# A nanobody against the Paenibacillus UPF0342 protein DFQ01_14211

The surface this nanobody covers on its target, the Paenibacillus UPF0342 protein DFQ01_14211, is mostly helical and includes a short loop. It mixes aromatic and aliphatic side chains with many glutamates. All structures and outcomes here are computed, with binding judged from modelled interfaces and never measured.

Target sequence: MNVYDKAYELAKSLRESAEAQALQAAKRSVDGDPDAKRSLEGFMERQHMLQHQMMSGEEPSPGELEQMNKLYELLTLNPLISQYFEAERRFAVLFEDVNRILGEGLKSLLD

Starting nanobody: DVQLVESGGGLVQPGGSLRLSCAASESFVFFFPNAWYRQGPGEQRELVAVIMGLTGMWYADSVKGRFTISRDNAKNMVYLLMSNLRPEDTAVYYCNRGDGPPWGQGTQVTVSS

A model of the two together, with the target as the first chain:
């Protein structure tokens, strides 16, 4: 019970973080521009499909990684999408910090 | 332009471990794929591992369970933790954001008894 309660509290804290709020605000700004929204949704859909493919064990084709990189570069020409990607990067740093803290706290568990 | 520099290779015995590092000259973007490739003597370059987004990871069958790809976005680093190394893992290892040029110098991993 205590461990699960803390996990839910952590998830809530992540959602309420300044980084998560900035990410949400950046997404709302993209959603307010029909062209930006369409472009970002297309990219996210392609990204989710590739991630699902990789998680199922399927090797990415030689061109798929390059296509994602080129598409990303085109999308960052839109300032709203660029701001969204930067907010997502900052949230990723927070998420990585949380995982590092958990890993450090479990270090030597089985020593 | 983004430059990627590989490091951390060396000579190890079978069963050993190494951690390879890939340093970028500019911030990585979280949703860019970052990949490790390797090329053994007289062989074609092959994809070893990919990391993309929060949970998107892929490994070649030959390295599953032994290699772990990870990323530290605050430090602009991608890592490949290699465990239980075998002679067939001997190769020059490269990191890349796609599957084409430019390629870095790579870092040599040699596994021999």

Residues are numbered sequentially along each chain, without an antibody numbering scheme. Every replacement is in the nanobody, and each mutant is built on and compared with the current lead, initially the starting design.

## Val29→Ser and Trp58→Leu

What happens with serine in CDR1 and leucine in CDR2?

Result: The calculation strongly disfavors the pair, and the starting design stays. Val29 has no steady contact, but Trp58 lies against target Met54 and the loop from Gly57 to Pro60, hydrogen-bonding to the backbone of Gly57 and Glu58. The mutant cannot be placed with confidence. Losing tryptophan is the likelier cause, though both residues change together.

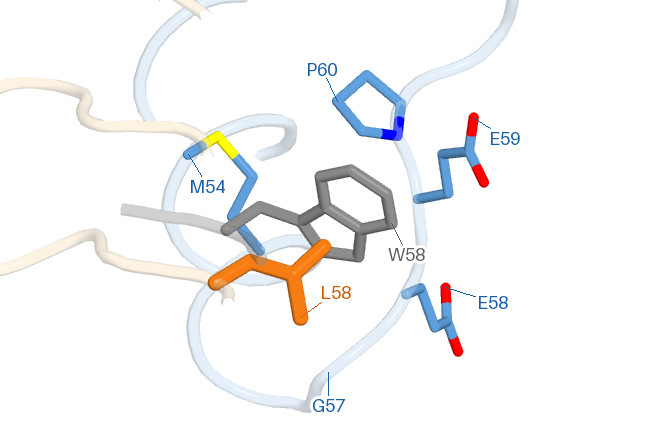
Trp58→Leu beside target Met54 and Gly57 to Pro60, with the old side chain gray, the new one orange and target residues blue. These views use one predicted model apiece and draw its polar contacts as dashes; some don't hold up in repeat predictions, and the text doesn't count them.

## Phe28→Val and Leu54→Ile

How do branched side chains fare at these CDR1 and CDR2 positions?

Result: They are predicted to be harmless but no improvement, and neither is kept. Phe28 only grazes target Arg89, so valine has little to lose. Isoleucine preserves leucine's hydrophobic contact with target Phe95.

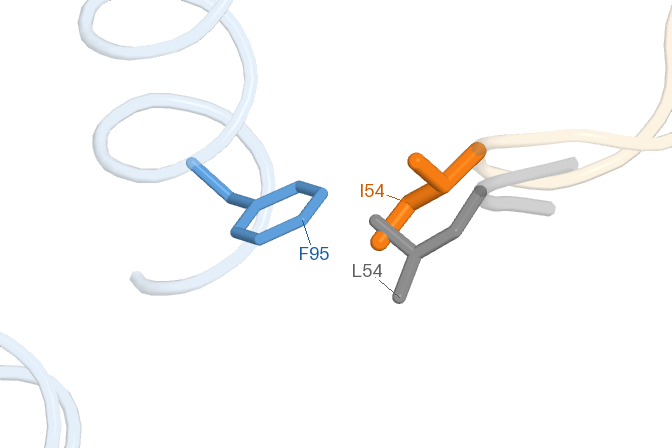
Leu54→Ile beside target Phe95.

## Val29→Ser and Asn34→Met

What if serine at 29 comes with methionine at 34, also in CDR1?

Result: This mutant is favored by the calculation and becomes the current lead. Unlike valine, Ser29 engages the target: it rests against Tyr72, hydrogen-bonds to it through its own backbone, and also bonds to Glu88. Position 34 makes no steady contact before or after. Serine's new bonds plausibly explain the gain, though an indirect effect of methionine remains possible.

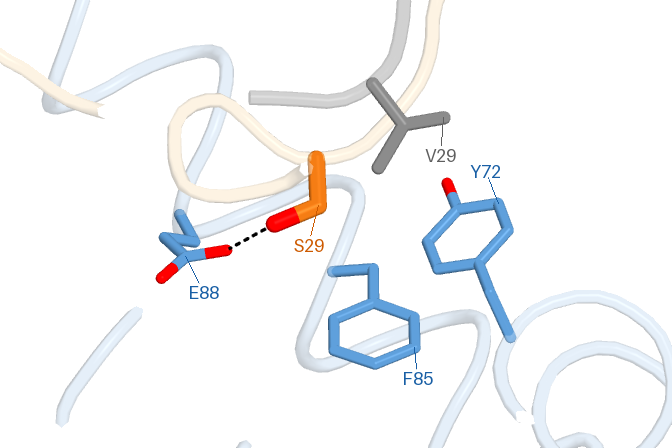
Val29→Ser among target Tyr72, Phe85 and Glu88.

## Phe30→Ala and Asp99→Ala

What does alanine do at these positions in CDR1 and CDR3?

Result: The pair is predicted to be advantageous, and both replacements are carried forward. Position 30 trades contact with target Ala92 for a backbone hydrogen bond to Glu88. Asp99 bonds to the target's Gly63 backbone but sits near the like charge of Glu66. Ala99 instead touches target Pro62 and bonds to Glu66 through its backbone. Relieving repulsion probably helps, although the two contributions cannot be separated.

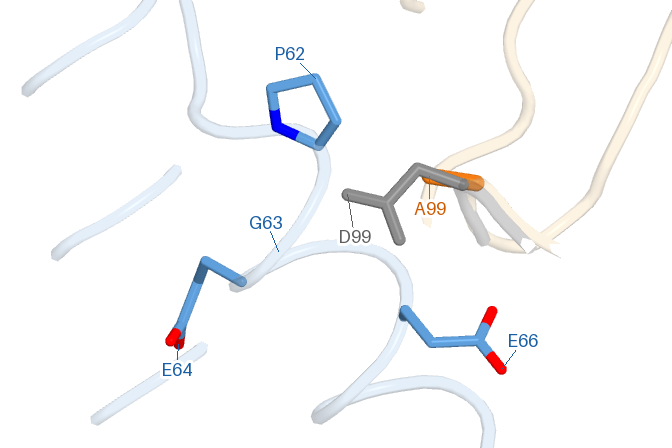
Asp99→Ala beside target Pro62, Gly63, Glu64 and Glu66.

## Trp58→Phe

Can another aromatic residue stand in for the CDR2 tryptophan?

Result: Phenylalanine is predicted to be very damaging and is dropped. As with leucine, no reliable binding arrangement emerges. Both lack tryptophan's broad double ring and its NH donor, suggesting that the target's Gly57 to Pro60 loop needs that surface, that hydrogen bonding, or both.

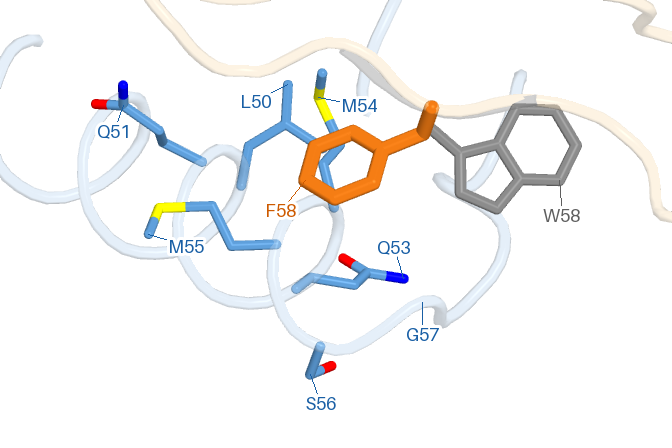
Trp58→Phe, with the mutant laid onto the earlier design's pose, near target Leu50, Gln51 and Gln53 to Gly57.

## Phe32→Ala

What follows from trimming this CDR1 ring to a methyl group?

Result: The replacement is predicted to be helpful, giving a new current lead. Phe32 touches target Phe43, Met68, Asn69 and Tyr72, while alanine retains only Tyr72. However, the nanobody's Phe31 now reaches Phe43, its Leu54 reaches Phe91, and its Thr55 reaches Phe95. Despite some lost contact at Leu65 and Pro60 of the target, removing the ring seems to let the loops settle better against its aromatic residues.

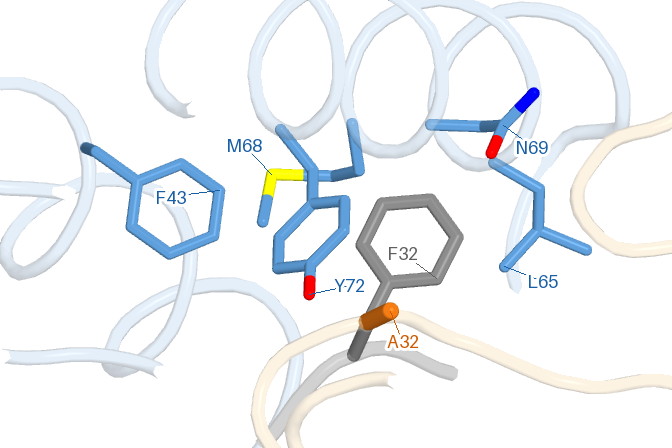
Phe32→Ala among target Phe43, Leu65, Met68, Asn69 and Tyr72.

## Leu54→Val

How does a shorter hydrophobic residue do here in CDR2?

Result: The calculation disfavors valine, so leucine stays. Leu54 nestles against target Phe91, Ala92 and Phe95, whereas valine merely brushes Gln51. The neighboring Thr55 also loses Phe95. Valine is probably too short to hold this patch.

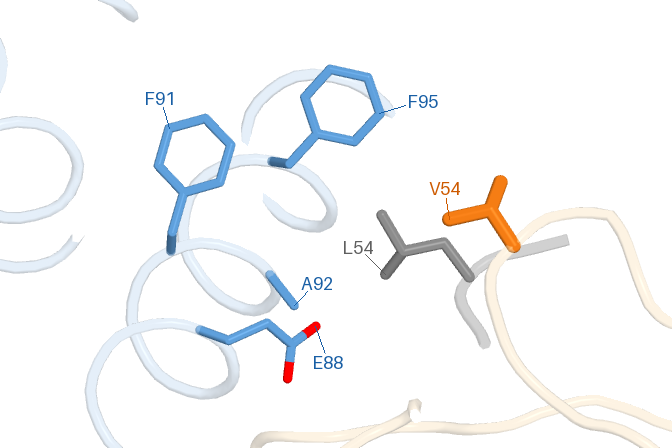
Leu54→Val near target Glu88, Phe91, Ala92 and Phe95.

## Met52→Tyr

What does tyrosine do in place of the CDR2 methionine?

Result: It is predicted to be very harmful and is not kept. Met52 lies along target Gln47, Leu50, Gln51 and Met54. Tyrosine bonds to the Gln51 backbone and still touches Met54, but loses Gln47 and Leu50. CDR3 also loses its backbone bonds to target Glu66. A rigid ring may fit this helix face poorly enough to shift the whole nanobody.

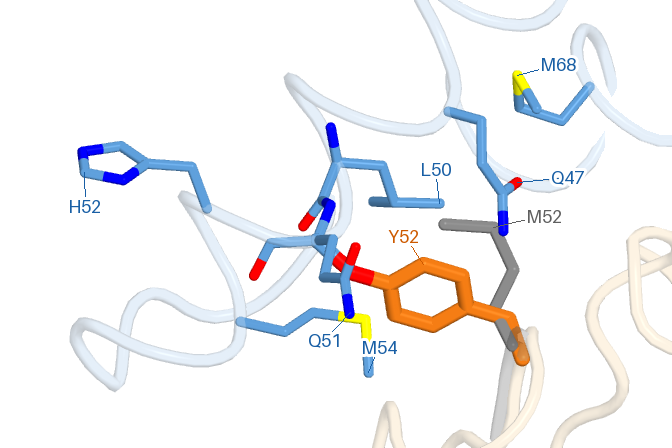
Met52→Tyr near target Gln47, Leu50, Gln51, Met54 and Met68.

## Gly98→Ile

What happens when this CDR3 glycine gains a hydrophobic side chain?

Result: Isoleucine is disfavored by the calculation, and glycine remains. The light touch on target Leu65 and Glu66 becomes firmer, but the nanobody's Ala99 loses its bond to Glu66, and framework Leu47 leaves target Pro60 and Leu65. The added bulk appears to displace useful neighbors.

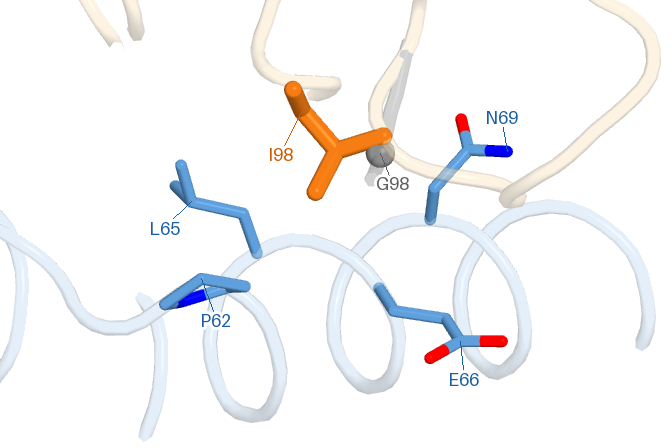
Gly98→Ile among target Pro62, Leu65, Glu66 and Asn69.

## Met52→Leu

How does leucine compare with methionine at 52?

Result: Leucine is predicted to be tolerated, with no clear gain, and is not adopted. It covers the same target residues, Gln47, Leu50, Gln51 and Met54, although the backbone bond to Gln51 goes. Together with tyrosine, this suggests a preference for a medium-sized aliphatic chain.

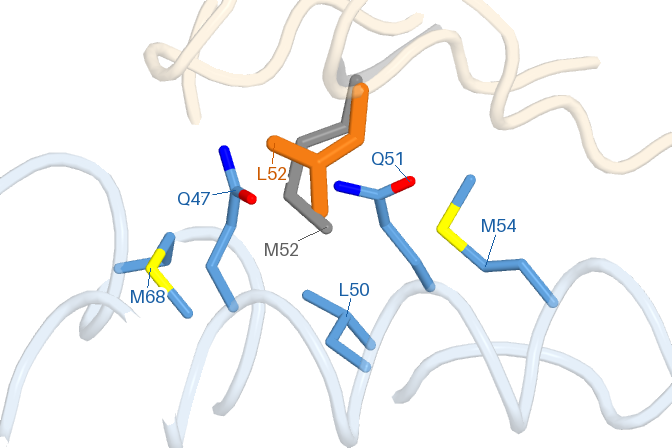
Met52→Leu near target Gln47, Leu50, Gln51, Met54 and Met68.

## Gly56→Thr

What does threonine bring to this CDR2 position?

Result: The calculation is indifferent, and the current lead stands. Glycine only skims target Met54, while threonine lies against it and hydrogen-bonds to Gln51. Meanwhile, the nanobody loses backbone bonds from Met52 to target Gln51 and from CDR3 to Glu66. Gains and losses seem to cancel.

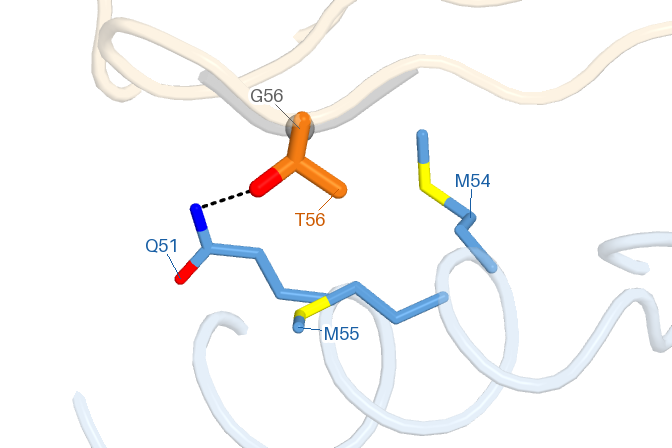
Gly56→Thr beside target Gln51, Met54 and Met55.

## Leu54→Gln

How does a polar side chain fare at 54?

Result: This replacement is predicted to be harmful and is discarded. Glutamine gives up leucine's hold on target Phe91, Ala92 and Phe95 and finds no steady partner. The nanobody's Thr55 loses Phe95 too. An amide is presumably a poor match for this oily patch.

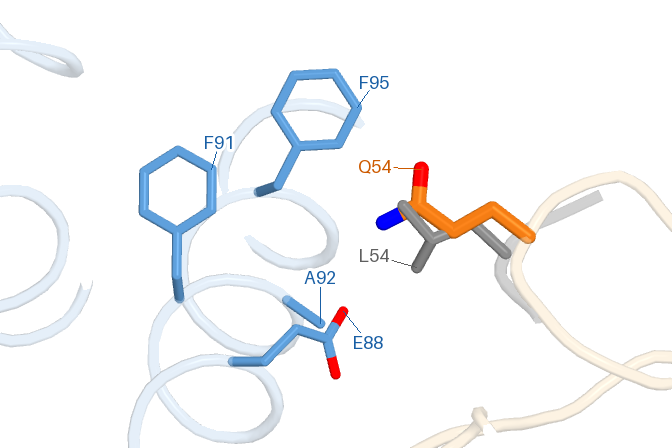
Leu54→Gln near target Glu88, Phe91, Ala92 and Phe95.

## Ser29→Arg and Gly98→His

What comes of arginine in CDR1 with histidine in CDR3?

Result: The calculation disfavors the combination, and neither is retained. Arg29 reaches target Thr76 and bonds to it, but forfeits serine's bonds to Tyr72 and Glu88. The adjacent Ala30 also loses its Glu88 bond. His98, like glycine, makes only glancing contact. The lost CDR1 bonds offer an explanation, though histidine may contribute.

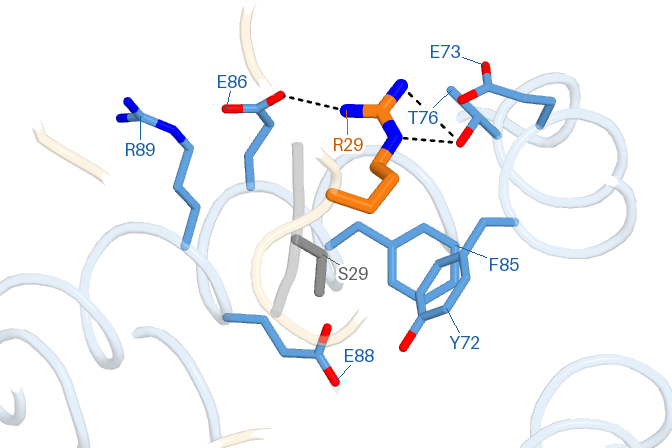
Ser29→Arg near target Tyr72, Thr76, Phe85, Glu88 and Arg89.

## Thr55→Val and Arg97→Lys

What do these conservative replacements in CDR2 and CDR3 change?

Result: Their predicted effect is neutral, so the current lead is unchanged. Valine touches target Phe95 just as threonine does, suggesting that the hydroxyl is dispensable. Lysine stays against target Asn69 but exchanges arginine's hydrogen bond there for a salt bridge with Glu73, apparently an even trade.

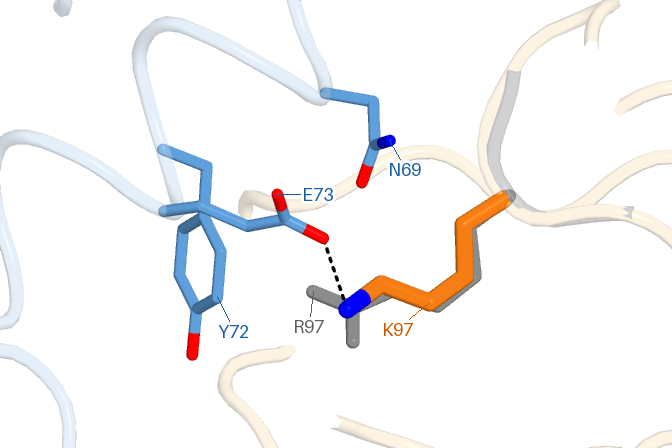
Arg97→Lys beside target Asn69, Tyr72 and Glu73.

## Ser29→Leu

How does leucine alone perform at 29?

Result: It is predicted to be damaging, and serine stays. Leucine touches target Tyr72, Thr76 and Phe85, but the bonds to Tyr72 and Glu88 vanish, as does Ala30's bond to Glu88. The nanobody's Phe31 also leaves target Phe43 and Met44. This single replacement supports the idea that a small hydrogen-bonding residue seats CDR1 better.

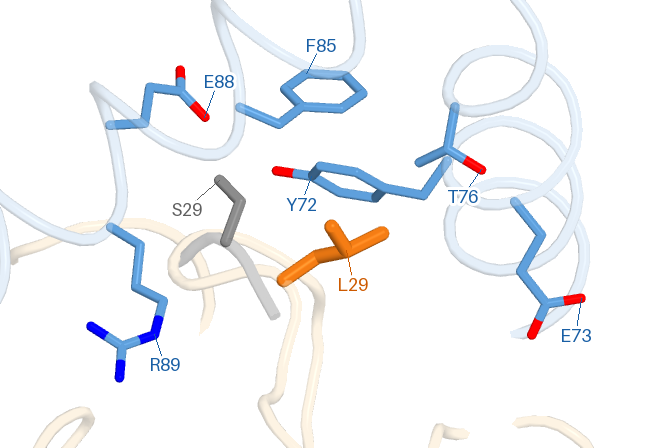
Ser29→Leu near target Tyr72, Thr76, Phe85 and Glu88.

## Ser27→Gly and Arg97→Gly

What if both of these side chains, in CDR1 and CDR3, are removed?

Result: The mutant is disfavored by the calculation and set aside. Position 27 loses most of its contact with target Arg89. Gly97 bonds to target Asn69 through its backbone but no longer lies against it, and CDR3's bonds to Glu66 disappear. Lost contact or looser loops could be responsible, at either position.

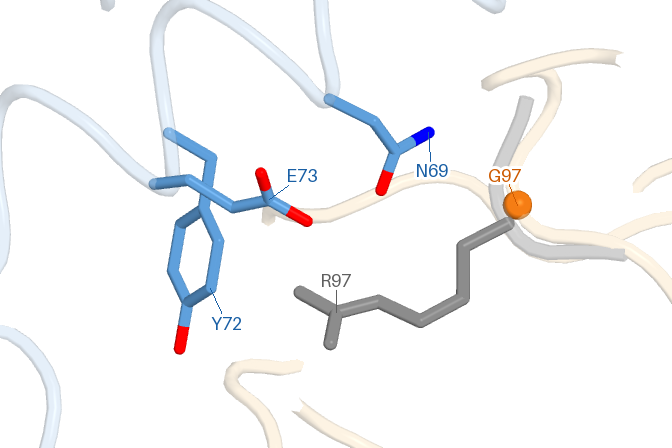
Arg97→Gly beside target Asn69, Tyr72 and Glu73.

## Gly98→Ala and Ala99→Glu

How do these neighboring CDR3 replacements fare together?

Result: They are predicted to be highly damaging and go no further. Ala98 makes the same faint contacts as glycine. Glu99 loses alanine's contact with target Pro62 and its bond to Glu66, and the nanobody's Gly100 loses its Glu66 bond too. Repulsion from Glu66 would fit the earlier aspartate result, although Ala98 may share the cost.

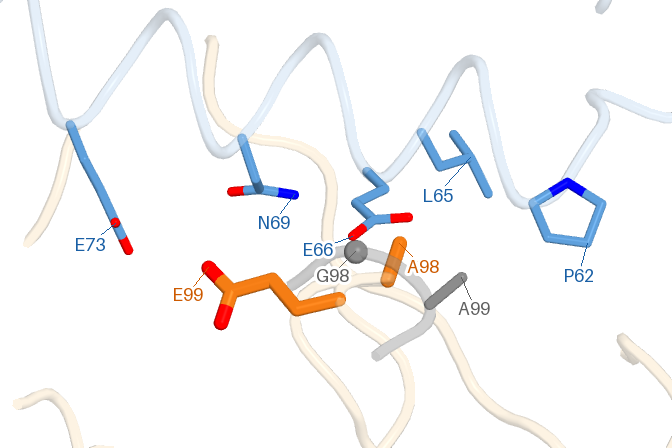
Gly98→Ala and Ala99→Glu near target Pro62, Leu65, Glu66, Asn69 and Glu73.

## Ser29→Phe and Gly98→Arg

What does an aromatic ring at 29 do alongside a positive charge at 98?

Result: The calculation disfavors this pair, and neither is kept. Phe29 spreads across target Tyr72, Glu73, Thr76 and Phe85, and Arg98 gains a salt bridge with Glu73. Yet CDR1 again loses its bonds to Tyr72 and Glu88, a loss that the added contacts apparently cannot offset.

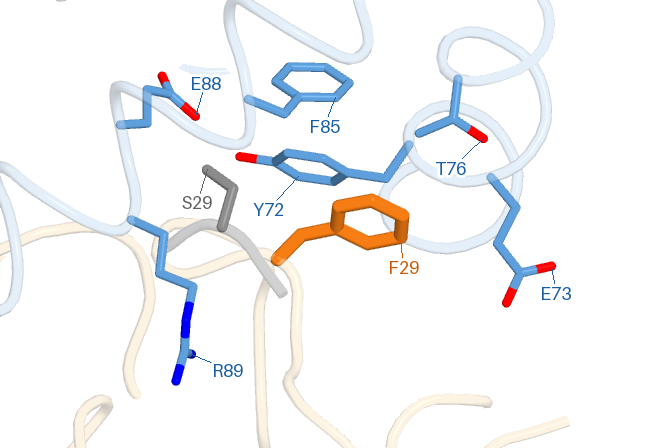
Ser29→Phe near target Tyr72, Glu73, Thr76, Phe85 and Glu88.

## Leu54→Ile and Gly98→Asp

What happens when isoleucine at 54 accompanies aspartate at 98?

Result: The pair is strongly disfavored by the calculation, and the current lead stands. Ile54 has no steady contact, abandoning target Phe91, Ala92 and Phe95. Asp98 only brushes target Glu66 and Asn69, and the nanobody's Ala99 loses its Glu66 bond. Isoleucine appeared harmless in an earlier design, which casts suspicion on the added negative charge, but the changed context leaves this uncertain.

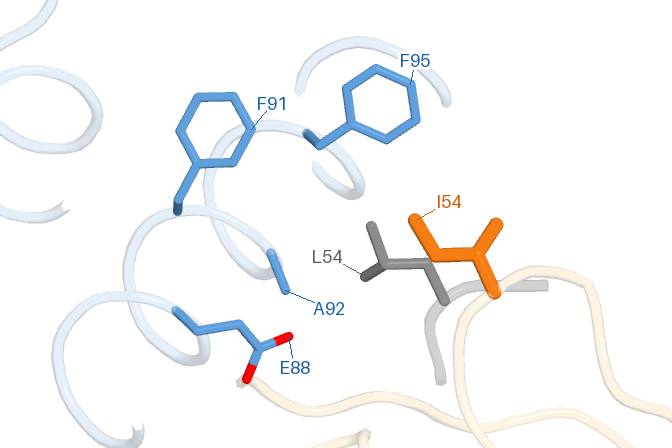
Leu54→Ile near target Glu88, Phe91, Ala92 and Phe95.

## The overall best design

The best design carries Val29→Ser, Phe30→Ala, Phe32→Ala, Asn34→Met and Asp99→Ala. The calculation strongly favors it over the start and models its interface with confidence.

Final nanobody: DVQLVESGGGLVQPGGSLRLSCAASESFSAFAPMAWYRQGPGEQRELVAVIMGLTGMWYADSVKGRFTISRDNAKNMVYLLMSNLRPEDTAVYYCNRGAGPPWGQGTQVTVSS

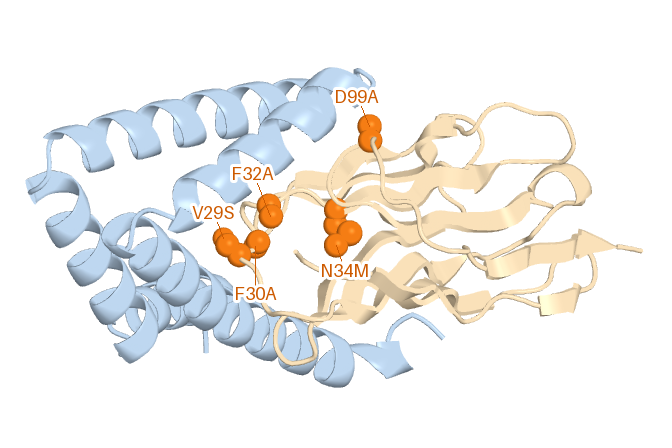
The whole final complex, with the target pale blue, the nanobody pale orange and side chains that differ from the start as orange spheres.

## What does this target want from a binder?

In CDR2, the predictions favor tryptophan at 58 against the target's Gly57 to Pro60 loop, methionine or leucine at 52 along the helix from Gln47 to Met54, and leucine at 54 against Phe91, Ala92 and Phe95.

In CDR1, they favor serine at 29 for hydrogen bonds to target Tyr72 and Glu88, with alanines at 30 and 32 flanking Phe31, which meets target Phe43, Met44, Tyr84 and Phe85. In CDR3, they favor arginine or lysine at 97 near target Asn69, glycine at 98, and alanine at 99, where the backbone can bond to Glu66.

The predictions argue against bulk at 29, 32 and 98, tyrosine at 52, valine or glutamine at 54, and smaller substitutes for Trp58. Acidic residues near target Glu66 also look unfavorable, though they were only tested in pairs of replacements.